The target is a PRC-barrel protein from Rhodospirillales.

Target sequence: MSASMTNNTTNGSITTGMTDKHDLISSDKVEGTSVYSPSGEKLGTVKYFMVDKISGDVAYVVMSFGGFLGMGNSYHPLPWKNLHYDKDRGGYIVALTREQLEAAPAYAEDTSPDWTNSQYGSQVDTYYGDLPKM

Starting antibody Fv, with heavy chain (HC) and light chain (LC) each numbered sequentially: VH: QVQLQQWGAGLLKPSETLSLTCAVYGGSISDYLLSWIRQPPGKGLEWIGEIFLGEITNYNPSLKSRVTMSVDTSKNQFSLKVSSVTAADTAVYFCARTLLGKTMKDVWGKGTTVTVSS VL: QSVLTQPPSASGTPGQRVSISCSGSSSNIGSRSVWWYQQLPGTAPKLLIFQNNKRPSGVPDRFSGSKSGTSASLAISGLRSEDEADYYCAARDASLNAMVFGTGTKVTVL

The two are predicted to dock like this:
């Protein structure tokens, strides 16, 4: 787990630092954390984080979204910069509509992209780079 | 189809507050990016600020201390206020609504000329 | 001091290709999509290009966009008299947390 999933960044991630033990989550516990729109609509749940091996920063939060026509969920990588954690709701807030998620880069549960290919990360970053940040 | 109509006082004295309103007809403001942009006479476009999803607000850093945007969903309107105006705030002011997604579309108001006298 | 810089003018004769550059930095064009707007005289701007090189419905394919590094380019092939307008690039800037417009280019059709 990174040092913190909240506000103060060291290399594109955020940390708070002041009550640090209470603001931590173990990496095996991030799955199932809710992801909400600003209006409070639940958009999906965290599946896992993509962490930069060298810096330790979270680069992406991968959210499970959908469950369409009884099919499995799709996995949507969300750049860490586009989210913040809301302690009152117990989950992440992301400024997205469902239509934007449906159009976003995504992959099936059993078909991970090649994360070592810088082109995939760039595709994700380009899509989300046009959106307002909180 | 979708149309933006904008209005507000066009002549101001220095130190007054500029107040403009933009109404959306034939469409919604929910789930859209709502923006204000201005253009001083003979000059280029300057982004003033945006509201997204009714709660996310970002302003041009050079104007941030004087700018407030708001949304009135019951009237399908959004508004701009710029306090403490000077002659440098003389411009045509545009409102815009932008769909952000795989397909991008924008609709702009026709502009409101604002003149700040000396 | 301008975040995105464009040549102030460009010109061509009908049928020619005109290119407009837009120069930025790693905090904007280098990491974010580029947008292009056309502003005909006396009118509001209109979105011409989004996501670097995509055209909204109704924009002719003689308008094309590209970017490389921290710079972007708009090309107008088969120049027509109705293309006489001001053209602005735009991008989000991560450092400013803001949208920024280029300085603008007036295209004249000779």

All structures and outcomes below are computed predictions that have not been verified by measurement.

## Round 1

Benchmarked against the starting design, the HC D31S, LC S33W variant ranks far lower for predicted binding. Originally, HC Asp31 rests against target Thr97, and LC Ser33 hydrogen-bonds to target Asp130. The variant cannot be placed reliably, so its contacts are unknown. A bulky indole may fit poorly where a small hydroxyl meets a carboxylate, but neither change is tested alone. Both are dropped.

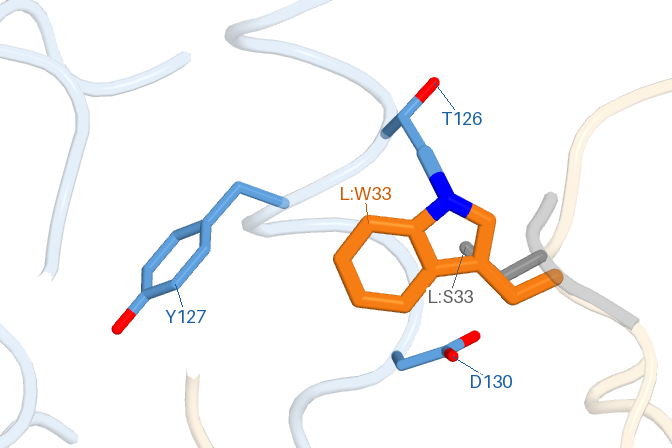
LC S33W near target Thr126, Tyr127 and Asp130, with the old side chain gray, the new one orange and target residues blue. The close-ups each come from a single predicted structure, whose polar contacts are dashed; the text counts only contacts that most of the models share.

## Round 2

HC D31G with HC L53F is worth a look because it impairs predicted binding. Before the changes, HC Asp31 touches target Thr97, and HC Leu53 lies against target Pro38, Ala95, Leu96 and Thr97. Afterwards, no dependable pose emerges. Glycine could loosen the first HC loop, or the ring could be hard to accommodate in this background. The starting design remains the running best.

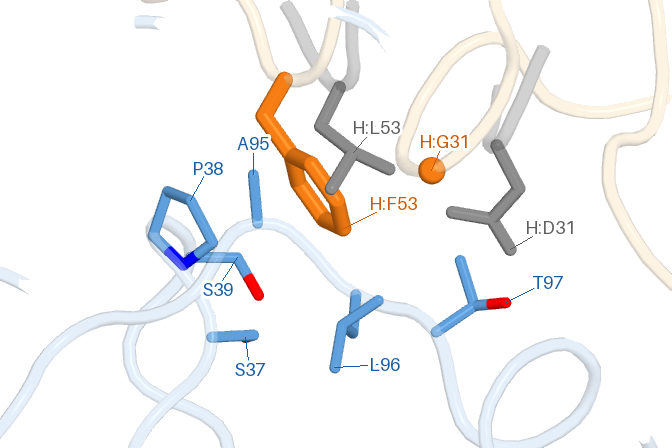
HC L53F and D31G beside target Ser37 to Ser39 and Ala95 to Thr97.

## Round 3

Carrying HC L33T and HC E55I, the binder is predicted to attach far more firmly. HC Leu33 only grazes target Pro132, whereas the shorter threonine settles against it. HC Ile55 keeps the glutamate's contact with target Pro38 and adds Ala95 and Met134, a nonpolar patch that plausibly suits a hydrocarbon side chain. Elsewhere, HC Phe52, Leu99 and Leu100 gain contacts with target Thr97, Gln100 and Asp130, respectively. The pair shares the credit, and this variant becomes the running best.

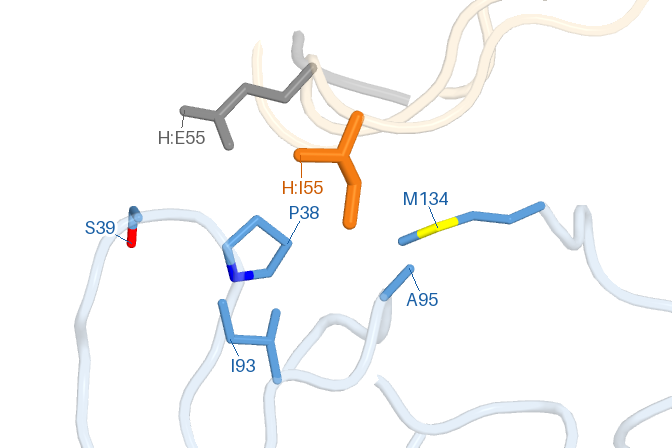
HC E55I with target Pro38, Ser39, Ile93, Ala95 and Met134.

## Round 4

Against the running best, the HC T33I, HC I55E variant ranks far lower for modelled binding. HC Ile33 still meets target Pro132, while the restored HC Glu55 keeps target Pro38 but gives up Ala95 and Met134. HC Leu99 also leaves target Gln100, and HC Lys105 loses its salt bridge to target Glu99. Either the larger, hydroxyl-free residue at HC 33 or the reduced packing at HC 55 could be responsible. Neither change is kept.

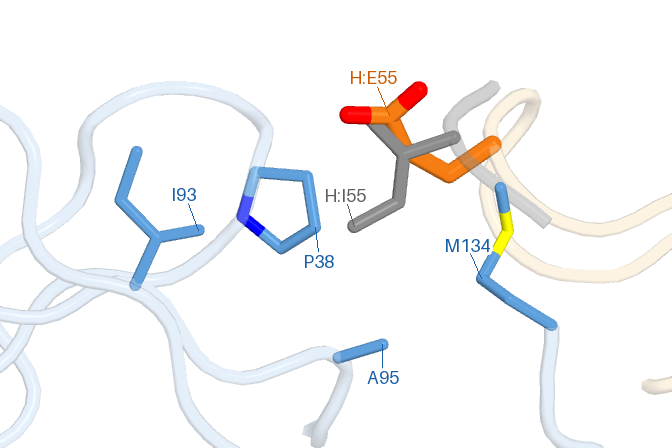
HC I55E with target Pro38, Ile93, Ala95 and Met134.

## Round 5

HC L53F with HC I55E merits attention because it improves predicted binding. In the running best, HC Leu53 touches target Pro38, Ala95 and Leu96. The broader phenyl ring covers these and reaches target Ser37 and Thr97. HC Glu55 holds no stable contact, relinquishing the isoleucine's nonpolar patch. Nearby, HC Phe52 trades target Thr97 for Ala95 and Lys133, and HC Ile56 trades target Ala95 and Pro132 for Pro38.

Both changes enter the running best. The ring's wider coverage is the likely benefit, suggesting that round 2 suffers from HC Gly31 or from the absence of HC Thr33. Glutamate is evidently tolerable at HC 55 here, which casts some suspicion on HC Ile33 in round 4.

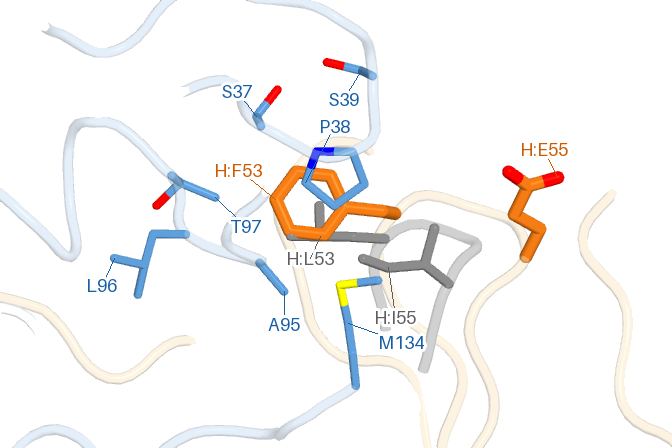
HC L53F and I55E with target Ser37 to Ser39, Ala95 to Thr97 and Met134.

## Round 6

With HC F53Y and HC L100V, the binder is expected to attach far less firmly. HC Tyr53 gains a hydrogen bond to target Ser37 and retains the ring's contacts except target Ala95. HC Val100 meets target Leu131, as leucine does. LC Arg32 also moves away from the like-charged target Lys81. These contacts do not readily explain so large a drop, although burying a hydroxyl or shortening the leucine could be costly. The running best stands.

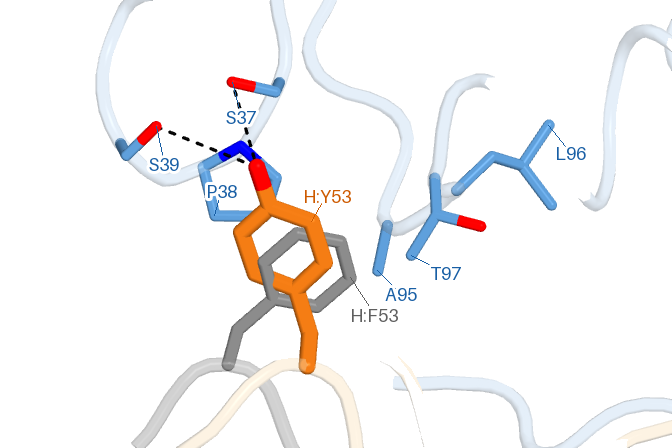
HC F53Y with target Ser37 to Ser39 and Ala95 to Thr97.

## Round 7

Compared with the running best, the HC F53T, LC R92L variant ranks far lower for predicted binding. It has no trustworthy pose. Threonine is probably too small to cover the surface under HC Phe53. LC Arg92 lies along target Asp130, Leu131 and Pro132 and hydrogen-bonds to the Asp130 backbone, a bond that a leucine side chain cannot make. Either loss could matter, and both changes are discarded.

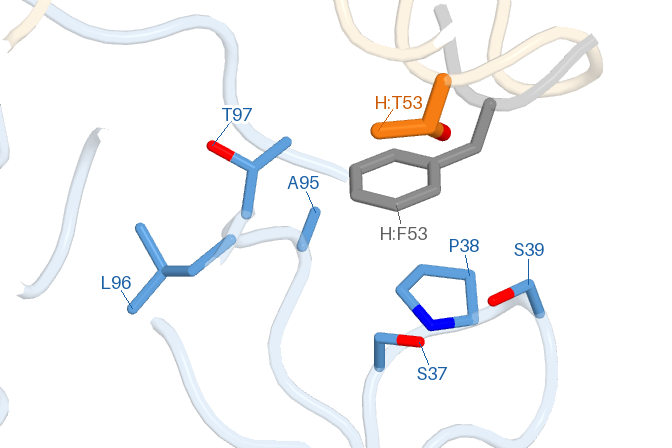
HC F53T, laid onto the running best's pose, with target Ser37 to Ser39 and Ala95 to Thr97.

## Round 8

HC F53N with HC I56L is of interest because it greatly weakens computed binding. The ring's broad contact shrinks to HC Asn53 brushing target Pro38. HC Leu56 keeps target Met134 but loses Pro38. Although LC Asn97 gains packing against target Lys133, HC Phe52 loses that residue, and LC Arg92 leaves target Pro132. Thinner nonpolar coverage around target Pro38 is a plausible cause. Neither change is carried forward.

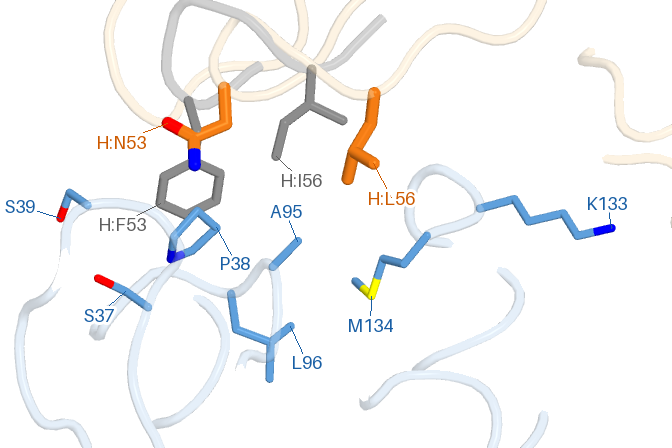
HC F53N and I56L with target Ser37 to Ser39, Ala95, Leu96, Lys133 and Met134.

## Round 9

Carrying HC T33R and LC R92Q, the binder is predicted to hold the target far less firmly. HC Arg33 touches target Pro132, as threonine does. LC Gln92 merely skims target Gly129, losing the arginine's backbone hydrogen bond and its packing along target Asp130 to Pro132. The pose also shifts, perhaps because glutamine lacks the reach or because arginine crowds HC 33. The running best is unchanged.

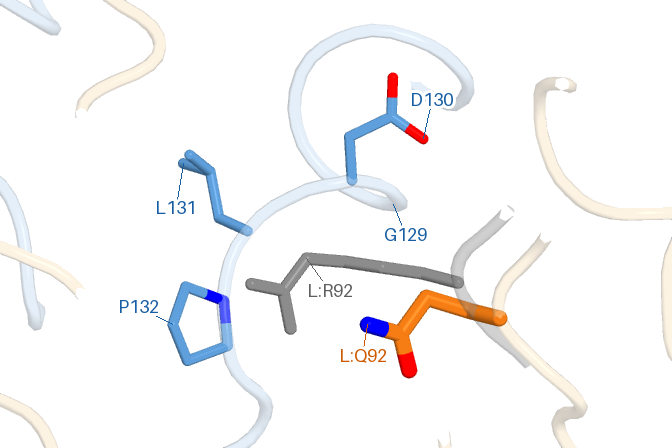
LC R92Q with target Gly129, Asp130, Leu131 and Pro132.

## Round 10

Benchmarked against the running best, the HC F52W, LC N97R variant ranks lower for predicted binding. HC Trp52 preserves contacts with target Ala95, Pro132 and Lys133 and adds Met134. LC Asn97 hydrogen-bonds to the backbone of target Lys133, whereas arginine only grazes Lys133 and Met134. The lost bond may outweigh the added packing, though the indole could itself fit less well. Both changes are set aside.

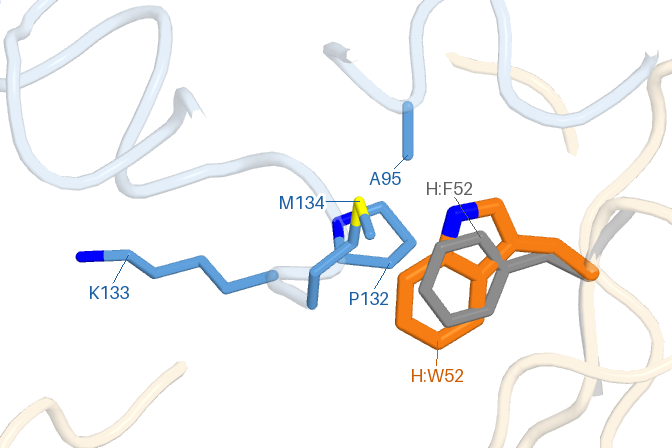
HC F52W with target Ala95, Pro132, Lys133 and Met134.

## Round 11

HC L34W with LC M99F deserves a look because it severely impairs modelled binding. Neither original residue contacts the target consistently, and the variant has no reliable placement, so contacts offer no explanation. The larger rings may disturb the antibody's internal packing and hence its loops. Neither change is retained.

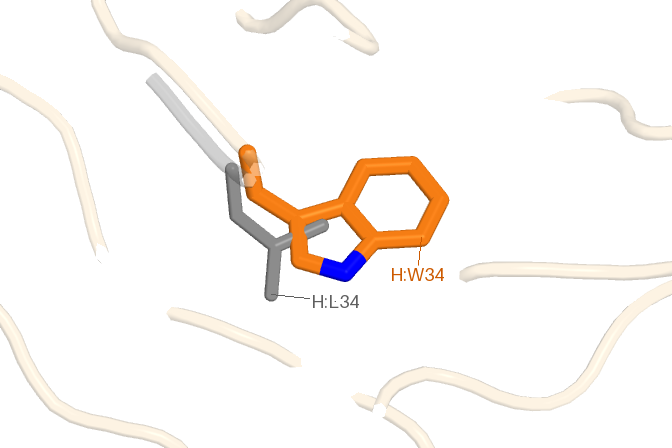
HC L34W, laid onto the running best's pose, with no target residue close enough to draw.

## Round 12

With HC G101V and LC S33V, the binder is expected to attach much less firmly. In the running best, HC Gly101 lightly touches target Glu99 and Ala103, and LC Ser33 hydrogen-bonds to target Asp130 through both backbone and side chain. The variant's pose is uncertain, but valine lacks the serine hydroxyl and may restrict a loop shape that glycine allows. The running best stays.

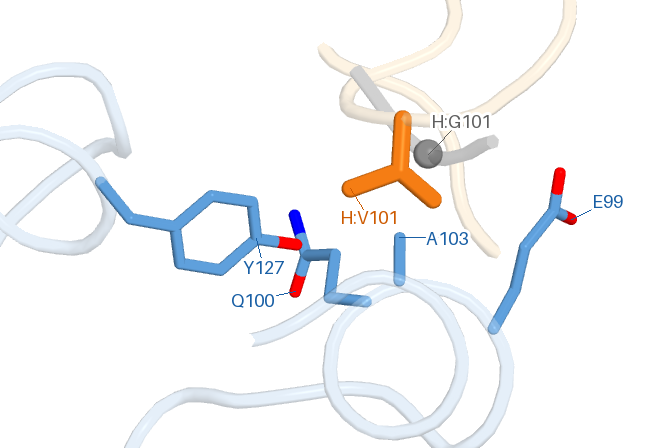
HC G101V, laid onto the running best's pose, with target Glu99, Gln100, Ala103 and Tyr127.

## Round 13

Set against the running best, the HC D31L, LC S33H variant ranks far lower for computed binding. The changes replace the aspartate lying against target Thr97 and the serine bonded to target Asp130, and no credible pose results. Histidine can form hydrogen bonds but may be too large to reproduce the serine's geometry. As in round 1, the two positions cannot be separated, and both changes are dropped.

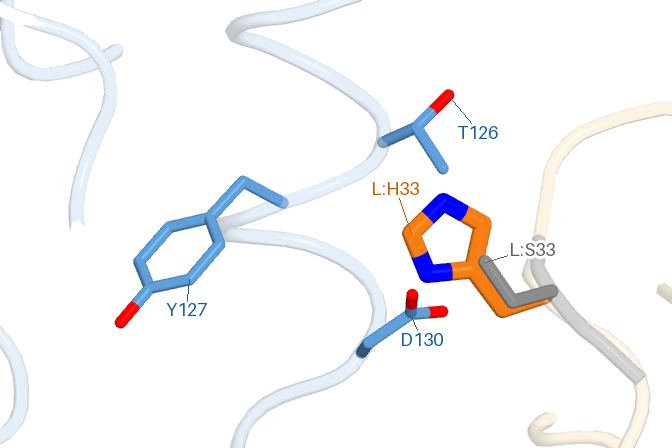
LC S33H, laid onto the running best's pose, with target Thr126, Tyr127 and Asp130.

## Round 14

HC F53S with LC R92Y is notable because it sharply reduces predicted binding. The new contacts cannot be assigned with confidence. Serine probably leaves target Pro38 and Ala95 to Thr97 poorly covered, while a rigid tyrosine is unlikely to follow the arginine's path along target Asp130 to Pro132. Neither change is kept.

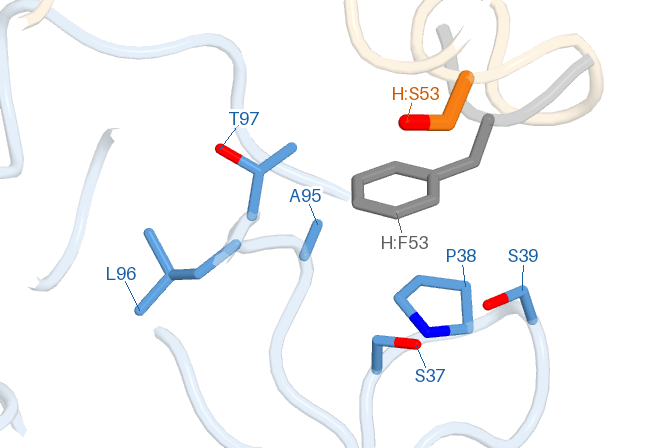
HC F53S, laid onto the running best's pose, with target Ser37 to Ser39 and Ala95 to Thr97.

## Final design and target preferences

The overall best is the round 5 design, which has a confidently modelled interface and ranks far above the start for predicted binding. Because HC 55 returns to glutamate, its net changes are HC L33T and HC L53F.

Final sequence: VH: QVQLQQWGAGLLKPSETLSLTCAVYGGSISDYTLSWIRQPPGKGLEWIGEIFFGEITNYNPSLKSRVTMSVDTSKNQFSLKVSSVTAADTAVYFCARTLLGKTMKDVWGKGTTVTVSS VL: QSVLTQPPSASGTPGQRVSISCSGSSSNIGSRSVWWYQQLPGTAPKLLIFQNNKRPSGVPDRFSGSKSGTSASLAISGLRSEDEADYYCAARDASLNAMVFGTGTKVTVL

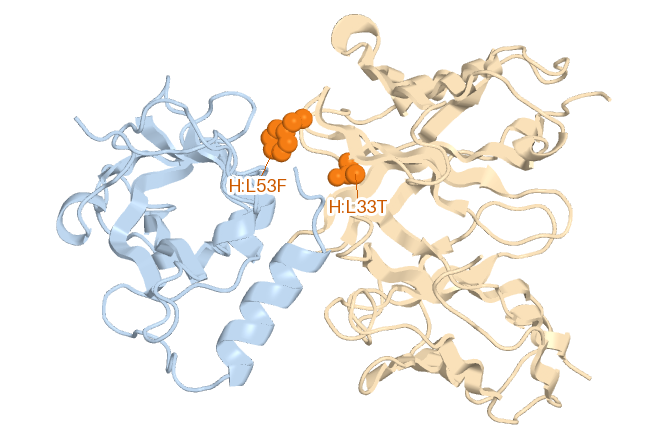
The final complex, with the target pale blue, the binder pale orange and the changed side chains, HC Thr33 and Phe53, as orange spheres.

The predictions favor nonpolar coverage of target Pro38, Ala95 to Thr97 and Leu131 to Met134. Phenylalanines at HC 52 and 53 supply much of it, supported by aliphatic HC Ile56 and Leu100, with compact HC Thr33 and neighboring HC Glu50 against target Pro132. They also favor keeping the polar partners: small LC Ser33 for target Asp130, long LC Arg92 for that residue's backbone, HC Asn58 and LC Asn97 for the target Lys133 backbone, HC Lys105 for target Glu99, and HC Asp31 beside target Thr97. HC 55 need not make contact.

The predictions disfavor small polar residues or tyrosine at HC 53, larger residues at HC 33, replacement of HC Asp31, HC Gly101, LC Ser33 or LC Arg92, and aromatic bulk at HC 34 and LC 99. Every round pairs two changes, so each single-position preference remains an inference.